The target is an Lrp/AsnC family transcriptional regulator from a Thermoprotei archaeon.

Target sequence: MVEAYIHIRVETGKGPEVIKQLRALPEVKEVHPVTGPYDIIAKIEVTNTKALTELLVTKMHKIEGIRDTTTSIILD

Starting nanobody, numbered sequentially along the chain: EVQLVESGGGLVQAGESLRLSCAASGSDLDYARVGWYRQPPGKQREGVAAIDPDGTIEYAESVKGRFAISKANAKNTVYLQMNSLRPEDTAVYYCKVMDILATYWGQGTQVTVSS

Predicted complex (target, then binder):
């Protein structure tokens, strides 16, 4: 089990649509709009590092409106 | 530190070609999705072409058949060959690299196509 927080910046006006699409992904357990330098924080759970790569590198970038992501892998 | 350096932009006439290059350091493009985005004047940034780590290539419908993305892994460099350029292709073109840690963007290179 690998858990991570993903900090997401979105293109102007794309927040609600990005949140909707993130919530549709089974690996994504929490999605919240937030204040600060990022627009959205998501918590994800995947089985292994291969699944992490597929989610982050392949699936999430197919969501229109995501500009930037930063991954924080949970170490405990 | 990840750095992306774009080059190859310029001013051309409609119908001509340009080749953009993006040299990456600090991120191994073998394990990243790499691509090109563009921002036309007064519009939001839009995707142009991308290569997944498994070699799958995607193109925006507006550039299919005219643009070709390729990657030279030994040089850690991604290219965009732009043929049959049209005035509507005028934009700042950005290299984008996405690995498991983050998204990285280049500084952008201007492409201007006059009629």

All structures and binding effects described here are model predictions, and experiments might show otherwise.

The first mutant, K96Y/D99W, places two aromatic residues in the binder's CDR3. In the starting design, K96 only grazes target I66 and R67, and D99 grazes target V57. The modelled interface deteriorates sharply, and the starting design remains the parent. No reliable binding pose emerges. The rings may be too bulky here, although the faint original contacts offer little explanation.

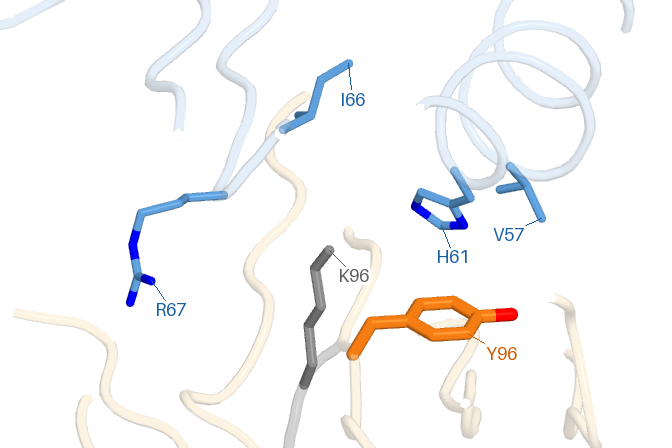
K96Y beside target V57, H61, I66 and R67, with the old side chain in gray, the new one in orange and target residues in blue. These views use one predicted model apiece and draw its polar contacts as dashes; a bond that most other predictions lack is treated as absent in the text.

R33S/K96Y/D99I alters the same two positions along with R33 in CDR1, which lies against target H61 and hydrogen bonds to it. This combination is predicted to impair binding severely and is set aside. Again the binder has no dependable placement. K96Y is common to both mutants and is therefore suspect, but serine at 33 may also be too short to reach H61.

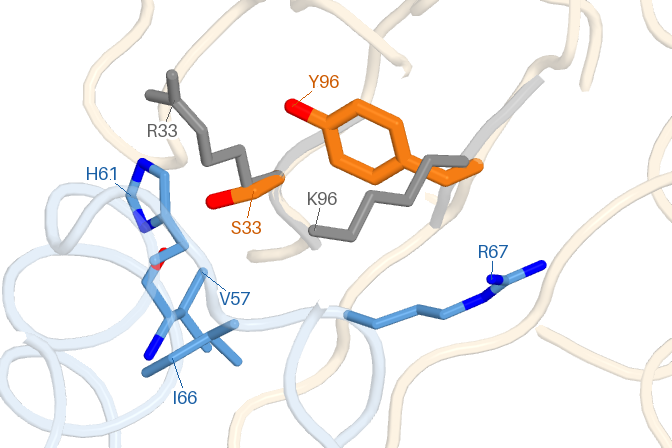
R33S and K96Y near target V57, H61, I66 and R67, with the mutant laid onto the parent's pose.

In D99L/L101Y, both changes fall in CDR3, where D99 brushes target V57 and L101 forms a main-chain hydrogen bond with target T71. The modelled interface improves greatly, and this mutant becomes the parent. L99 still only brushes V57, and Y101 keeps the main-chain bond. The differences lie elsewhere: binder R33 moves from target H61 to V57, framework R45 forms a salt bridge with target E11, and binder D52 settles against target T58, while binder T103 stops packing on target D68. Removing a charge beside the nonpolar V57 may help the loop seat, though neither change is tested alone.

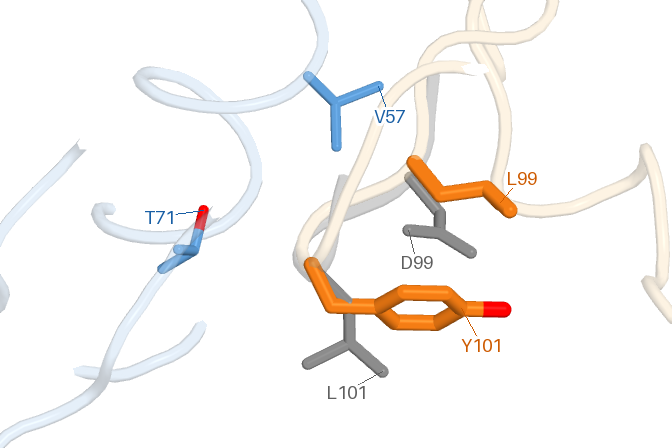
L101Y and D99L with target V57 and T71.

R33Y/E58D changes two binder residues near target K62. R33 rests on target V57 with its positive charge close to that lysine, while E58 in CDR2 packs against the lysine and forms a salt bridge with it. A large impairment of binding is predicted, so the parent stays. The complex cannot be placed with confidence. Tyrosine would remove a repulsion, but its rigid ring may fit poorly, and the shorter aspartate may not reach K62.

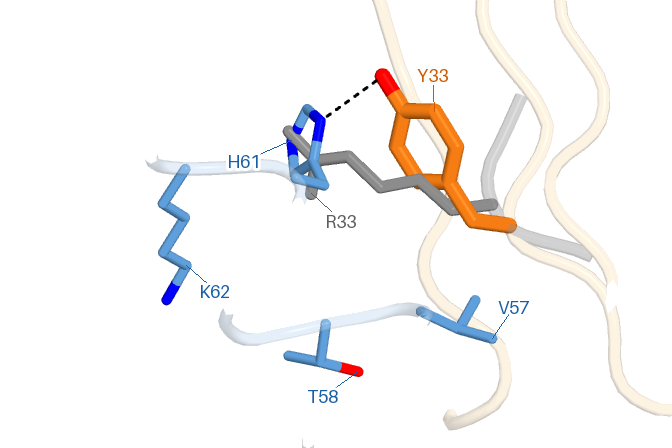
R33Y among target V57, T58, H61 and K62.

Y31H/Y101L replaces a CDR1 tyrosine that skims target V57 and restores leucine at 101, where tyrosine bonds through its backbone to target T71. The modelled interface improves, and both changes are carried forward. The new residues make the same contacts as the old, and binder I100 loses its packing on target L52 and L56, so the contacts do not explain the gain. The new parent does show that Y101 is dispensable, which points tentatively to D99L as the useful part of the earlier pair.

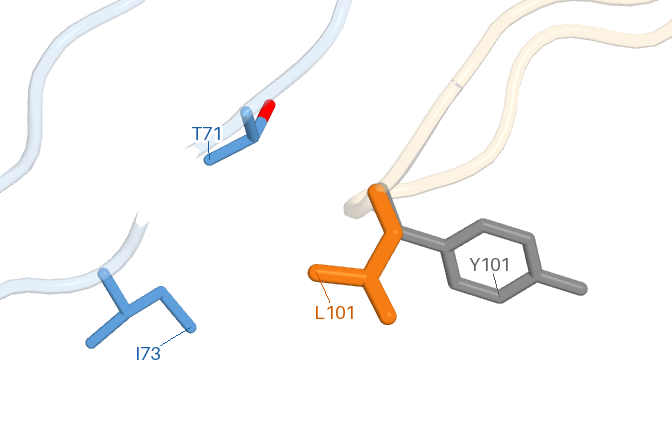
Y101L beside target T71 and I73.

Two CDR2 residues change in P53S/E58D: P53, which packs against target V57, and E58, the salt-bridge partner of target K62. The mutant is predicted to impair binding and is not kept. S53 hardly reaches V57, and D58 has no persistent target contact. Binder D54 pairs with K62 instead, but R33 leaves target V57 and framework Q44 loses its hydrogen bond to the backbone of target T12. Shortening the acid while loosening the contact with V57 probably costs more than the new pairing returns.

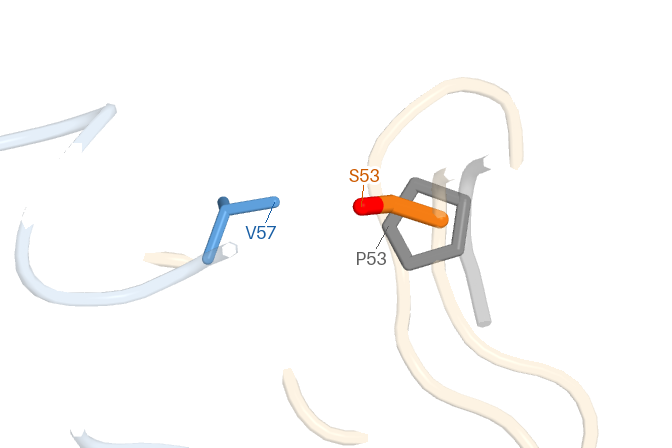
P53S beside target V57, with the parent binder laid onto the new pose.

M98H/A102S makes two CDR3 positions more polar. In the parent, M98 lies against target H61, and A102 lightly touches target T69 and T70. Here the modelled interface deteriorates markedly, and the parent is retained. Both new side chains keep those partners, and binder L101 gains packing on target T71 and I73. However, the salt bridge from binder D52 to target K62 disappears, as does the hydrogen bond from binder K96 to the backbone of target I66. A rigid histidine may adapt to this surface less well than a flexible methionine.

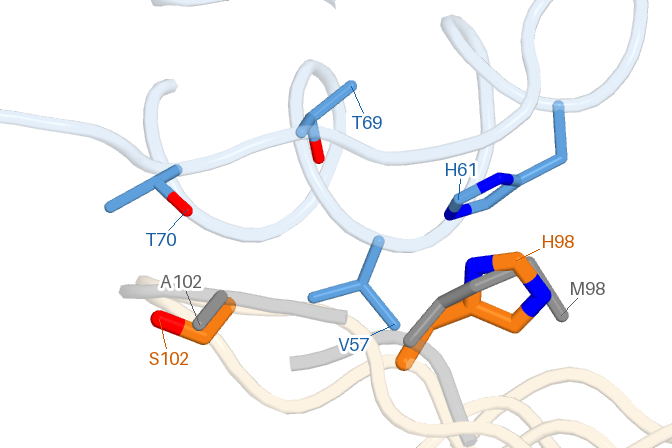
M98H and A102S with target V57, H61, T69 and T70.

R33Y/D52L/L101D alters all three CDRs. R33 sits on target V57 near K62, D52 forms a salt bridge with that lysine, and L101 makes the backbone bond to target T71. The changes are predicted to impair binding strongly and are discarded. Y33 packs on target V57 and H61, L52 also meets H61, and D101 keeps the backbone bond. The added packing apparently cannot compensate for the lost salt bridge and for binder K96 releasing the backbone of target I66 and R67.

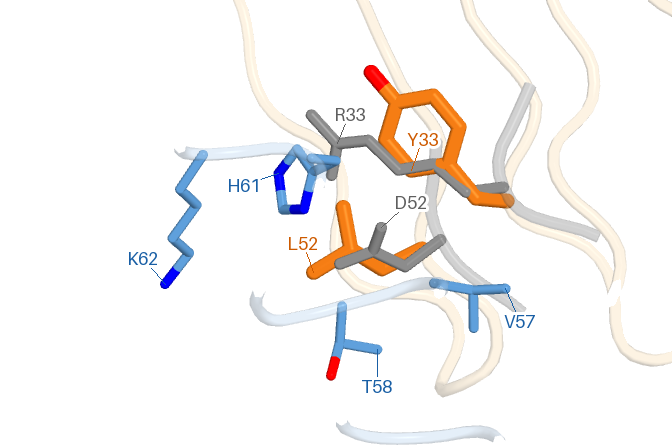
R33Y and D52L near target V57, T58, H61 and K62.

R33E/L99D/L101H reverses the charge of R33, close to target V57 and K62, returns an acid to position 99 at the fringe of V57, and replaces L101 opposite target T71. The modelled interface deteriorates substantially, leaving the parent in place. E33 packs on target H61 without pairing with K62, while D99 and H101 keep the old contacts. Binder D52 loses its salt bridge, and K96 again loses its bonds to the target backbone. Extra negative charge evidently does not guarantee a grip on K62, perhaps because the acids crowd one another.

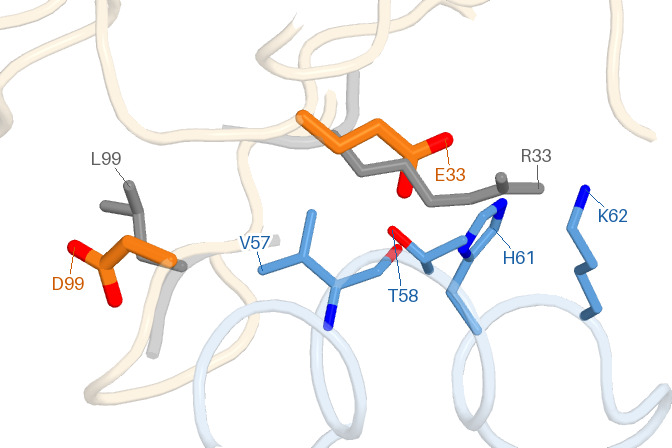
R33E and L99D near target V57, T58, H61 and K62.

R33K/P53S/I100V shrinks three side chains. R33 and P53 both rest on target V57, and I100 in CDR3 packs on target T53 while its backbone hydrogen bonds to target T71. The set is predicted to improve binding and becomes the new parent. The pose shifts, letting K33 pack on target H61 and bond to its backbone, while S53 bonds to the backbone of V57. V100 preserves the isoleucine's contacts. Binder H31 now packs on V57, and framework Y37 bonds to target E11 as Q44 releases target T12. D54 takes over from D52 and E58 as the binder's partner for K62. The smaller residues may allow a closer fit to the target's helix. Since P53S was also in an unfavorable mutant, its value probably depends on the accompanying changes.

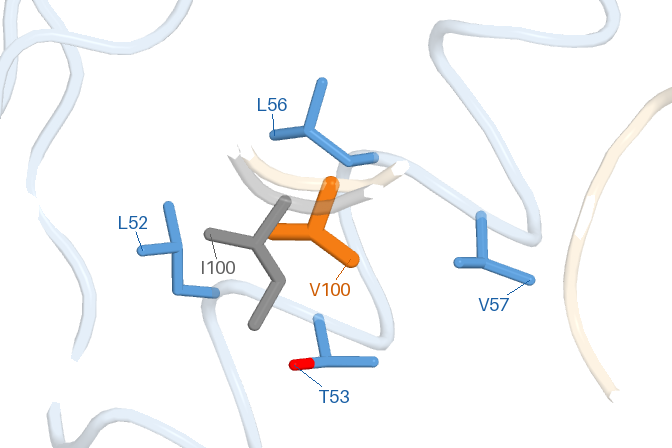
I100V with target L52, T53, L56 and V57.

In H31Y/D52S/L101Y, two earlier tyrosines return and an acid is removed. The parent's H31 packs on target V57, D52 only grazes target H61 and K62, and L101 both packs on and bonds to target T71. The modelled interface deteriorates sharply, so none of the changes is adopted. Y101 spreads across target L52, L56, T71 and I73, but Y31 scarcely meets V57 and S52 has no stable contact. Binder K33 loses its packing on H61, and S53 its bond to V57. Tyrosine at 101 was tolerated before, so the likelier cost is the loosened hold of CDR1 and CDR2.

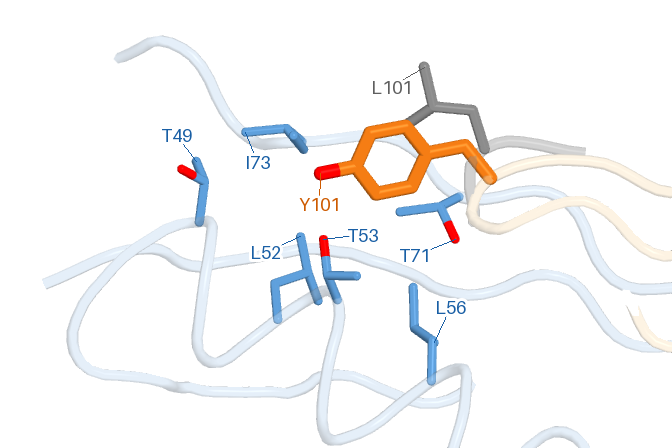
L101Y among target T49, L52, T53, L56, T71 and I73.

S53E/L99A replaces the serine bonded to the backbone of target V57 and trims a leucine that brushes target H61 and T69. Binding is predicted to be greatly impaired, and the parent stands. E53 packs on V57 and H61 and hydrogen bonds to the latter, while A99 barely reaches H61. The binder loses the packing of H31 on V57 and K33 on H61, along with the bond from Y37 to target E11. The longer glutamate may displace its neighbors, or the leucine may be needed to support CDR3.

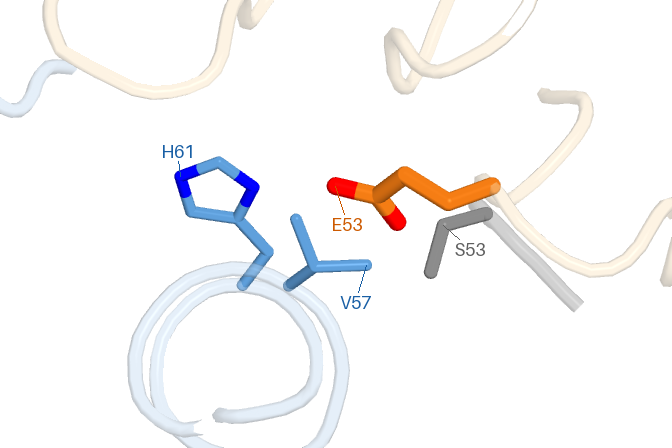
S53E beside target V57 and H61.

V100A/T103P acts on the stretch of CDR3 that runs alongside a target strand. V100 packs on target T53 and bonds to T71, and T103 packs on target D68 and pairs its main chain with T69. The modelled interface deteriorates severely, and the mutant is dropped. No credible pose remains. Proline lacks the amide hydrogen used in strand pairing, and alanine offers less surface to T53, so either could be responsible.

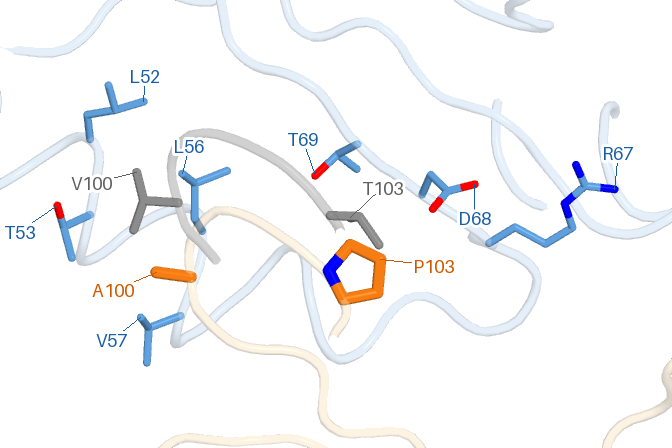
V100A and T103P with target L52, T53, L56, V57, R67, D68 and T69.

D54Y/K96H/V100L changes the acid paired with target K62, the lysine bonded to the backbone of target R67, and the valine against target T53. These changes are predicted to impair binding heavily and are not retained. The binder's placement becomes uncertain. Tyrosine cannot form the salt bridge, histidine lacks lysine's reach, and leucine branches differently from valine, but their effects cannot be separated.

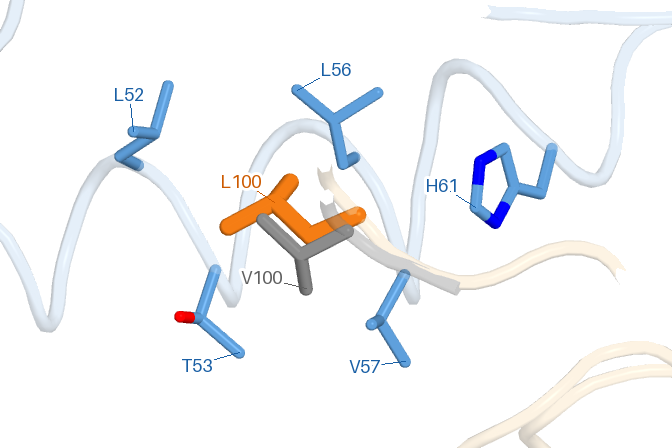
V100L near target L52, T53, L56, V57 and H61, with the mutant laid onto the parent's pose.

D54N/V100I makes conservative changes to the binder's partners for target K62 and T53. The modelled interface deteriorates considerably, and the parent is unchanged. I100 keeps the valine's contacts and adds target L56, whereas N54 only grazes K62. Binder K33 and M98 also lose their packing on target H61 and D68, respectively. Because isoleucine served in earlier parents and asparagine nearly matches aspartate in shape, the missing charge is the more likely cause.

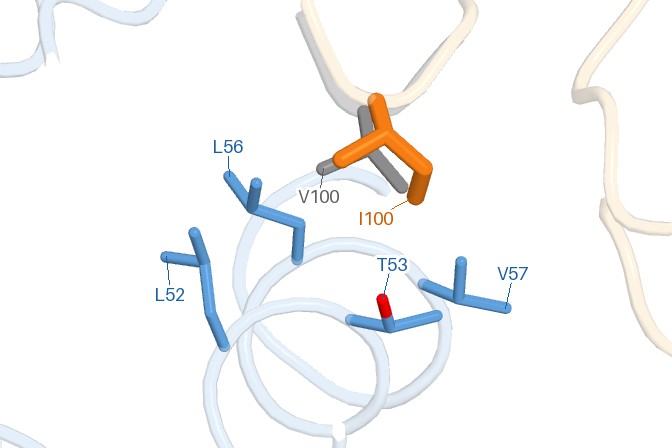
V100I with target L52, T53, L56 and V57.

With D54W/L99S, a large ring replaces the acid that pairs with target K62, and a small polar residue replaces the leucine near target H61 and T69. The prediction is a major impairment of binding, so the parent is kept. No trustworthy pose is found. The result agrees with a need for negative charge at 54 in this parent, although losing the leucine may contribute.

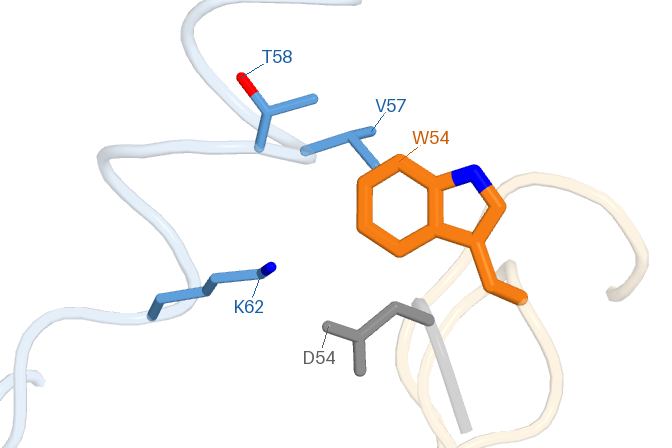
D54W near target V57, T58 and K62.

V100S/T103S puts serine in place of the valine on target T53 and the threonine against target D68 and T69. The modelled interface deteriorates drastically, and both changes are rejected. The binder has no well-defined position. Serine can make the same main-chain bonds, which suggests that the branched side chains matter too, through packing or by favoring an extended backbone.

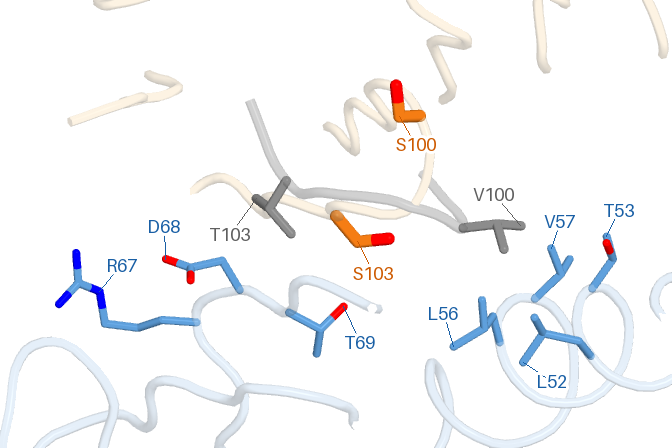
T103S and V100S with target L52, T53, L56, V57, R67, D68 and T69.

S53V/T103N changes two hydroxyl-bearing binder residues, which bond to the backbone of target V57 and T69, respectively. This pair is predicted to impair binding substantially and is not taken forward. The pose is again unresolved. Valine has no hydroxyl to offer, and asparagine is less suited than threonine to an extended strand, so both attachments may weaken.

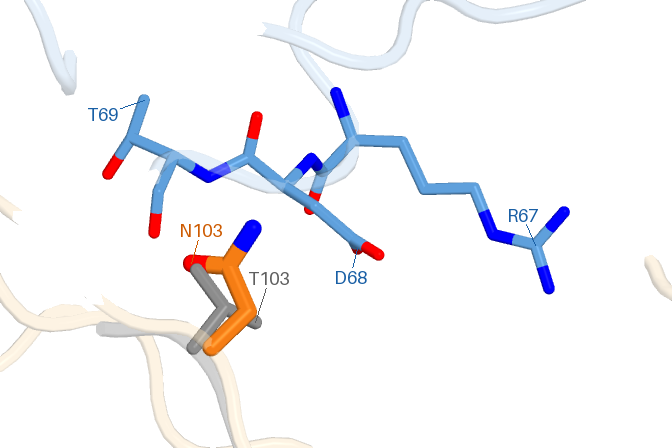
T103N beside target R67, D68 and T69, with the mutant laid onto the parent's pose.

L101F/T103I enlarges the residues whose main chains pair with target T71 and T69. The modelled interface deteriorates greatly, and the parent is retained. No convincing pose is obtained. An aromatic residue at 101 has been accommodated before, which casts more suspicion on isoleucine, since it keeps threonine's branching but lacks its hydroxyl.

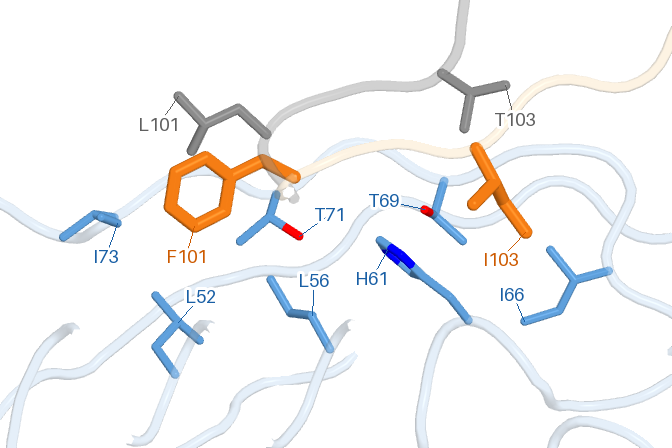
L101F and T103I with target L52, L56, H61, I66, T69, T71 and I73.

The best design overall is therefore the R33K/P53S/I100V mutant, which also inherits Y31H and D99L. Its modelled interface is confidently placed and greatly improved over the start.

Final sequence: EVQLVESGGGLVQAGESLRLSCAASGSDLDHAKVGWYRQPPGKQREGVAAIDSDGTIEYAESVKGRFAISKANAKNTVYLQMNSLRPEDTAVYYCKVMLVLATYWGQGTQVTVSS

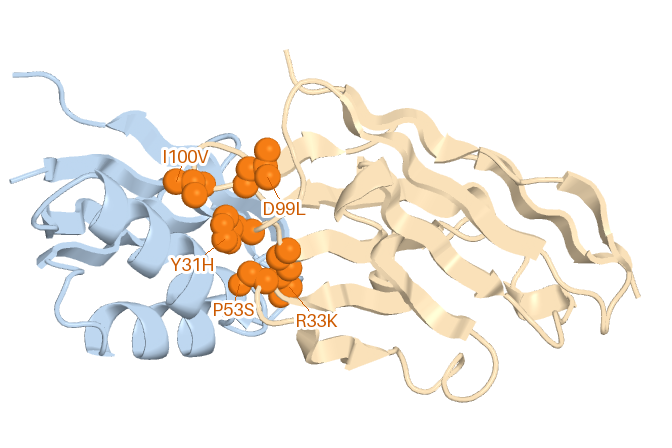
The final complex, with the target in pale blue, the binder in pale orange and side chains that differ from the start as orange spheres.

The predictions favor a binder whose CDR3 runs along the target strand from R67 to T71, pairing with its main chain at T69 and T71. The preferred binder residues are a branched nonpolar one at 100 against target T53, leucine at 101 and threonine at 103. They are supported by lysine at 96, bonded to the backbone of target R67, and a flexible methionine at 98 between target H61 and D68. Leucine is favored at 99 despite its slight contact. In the framework, W105 meets target R67 and D68, and Y37 bonds to target E11.

On the target's helical surface, the predictions favor histidine at binder position 31 against V57, lysine at 33 and a small serine at 53 bonded to the backbone of H61 and V57, and an acid that reaches K62, supplied in the final pose by D54. They disfavor removing that charge, placing rings at 33 or 96, replacing T103, and shrinking 99 or 100 to alanine or serine. Added packing is not expected to help when it costs these polar contacts. Because every mutant combines changes, these preferences are firmer as a set than at any single position.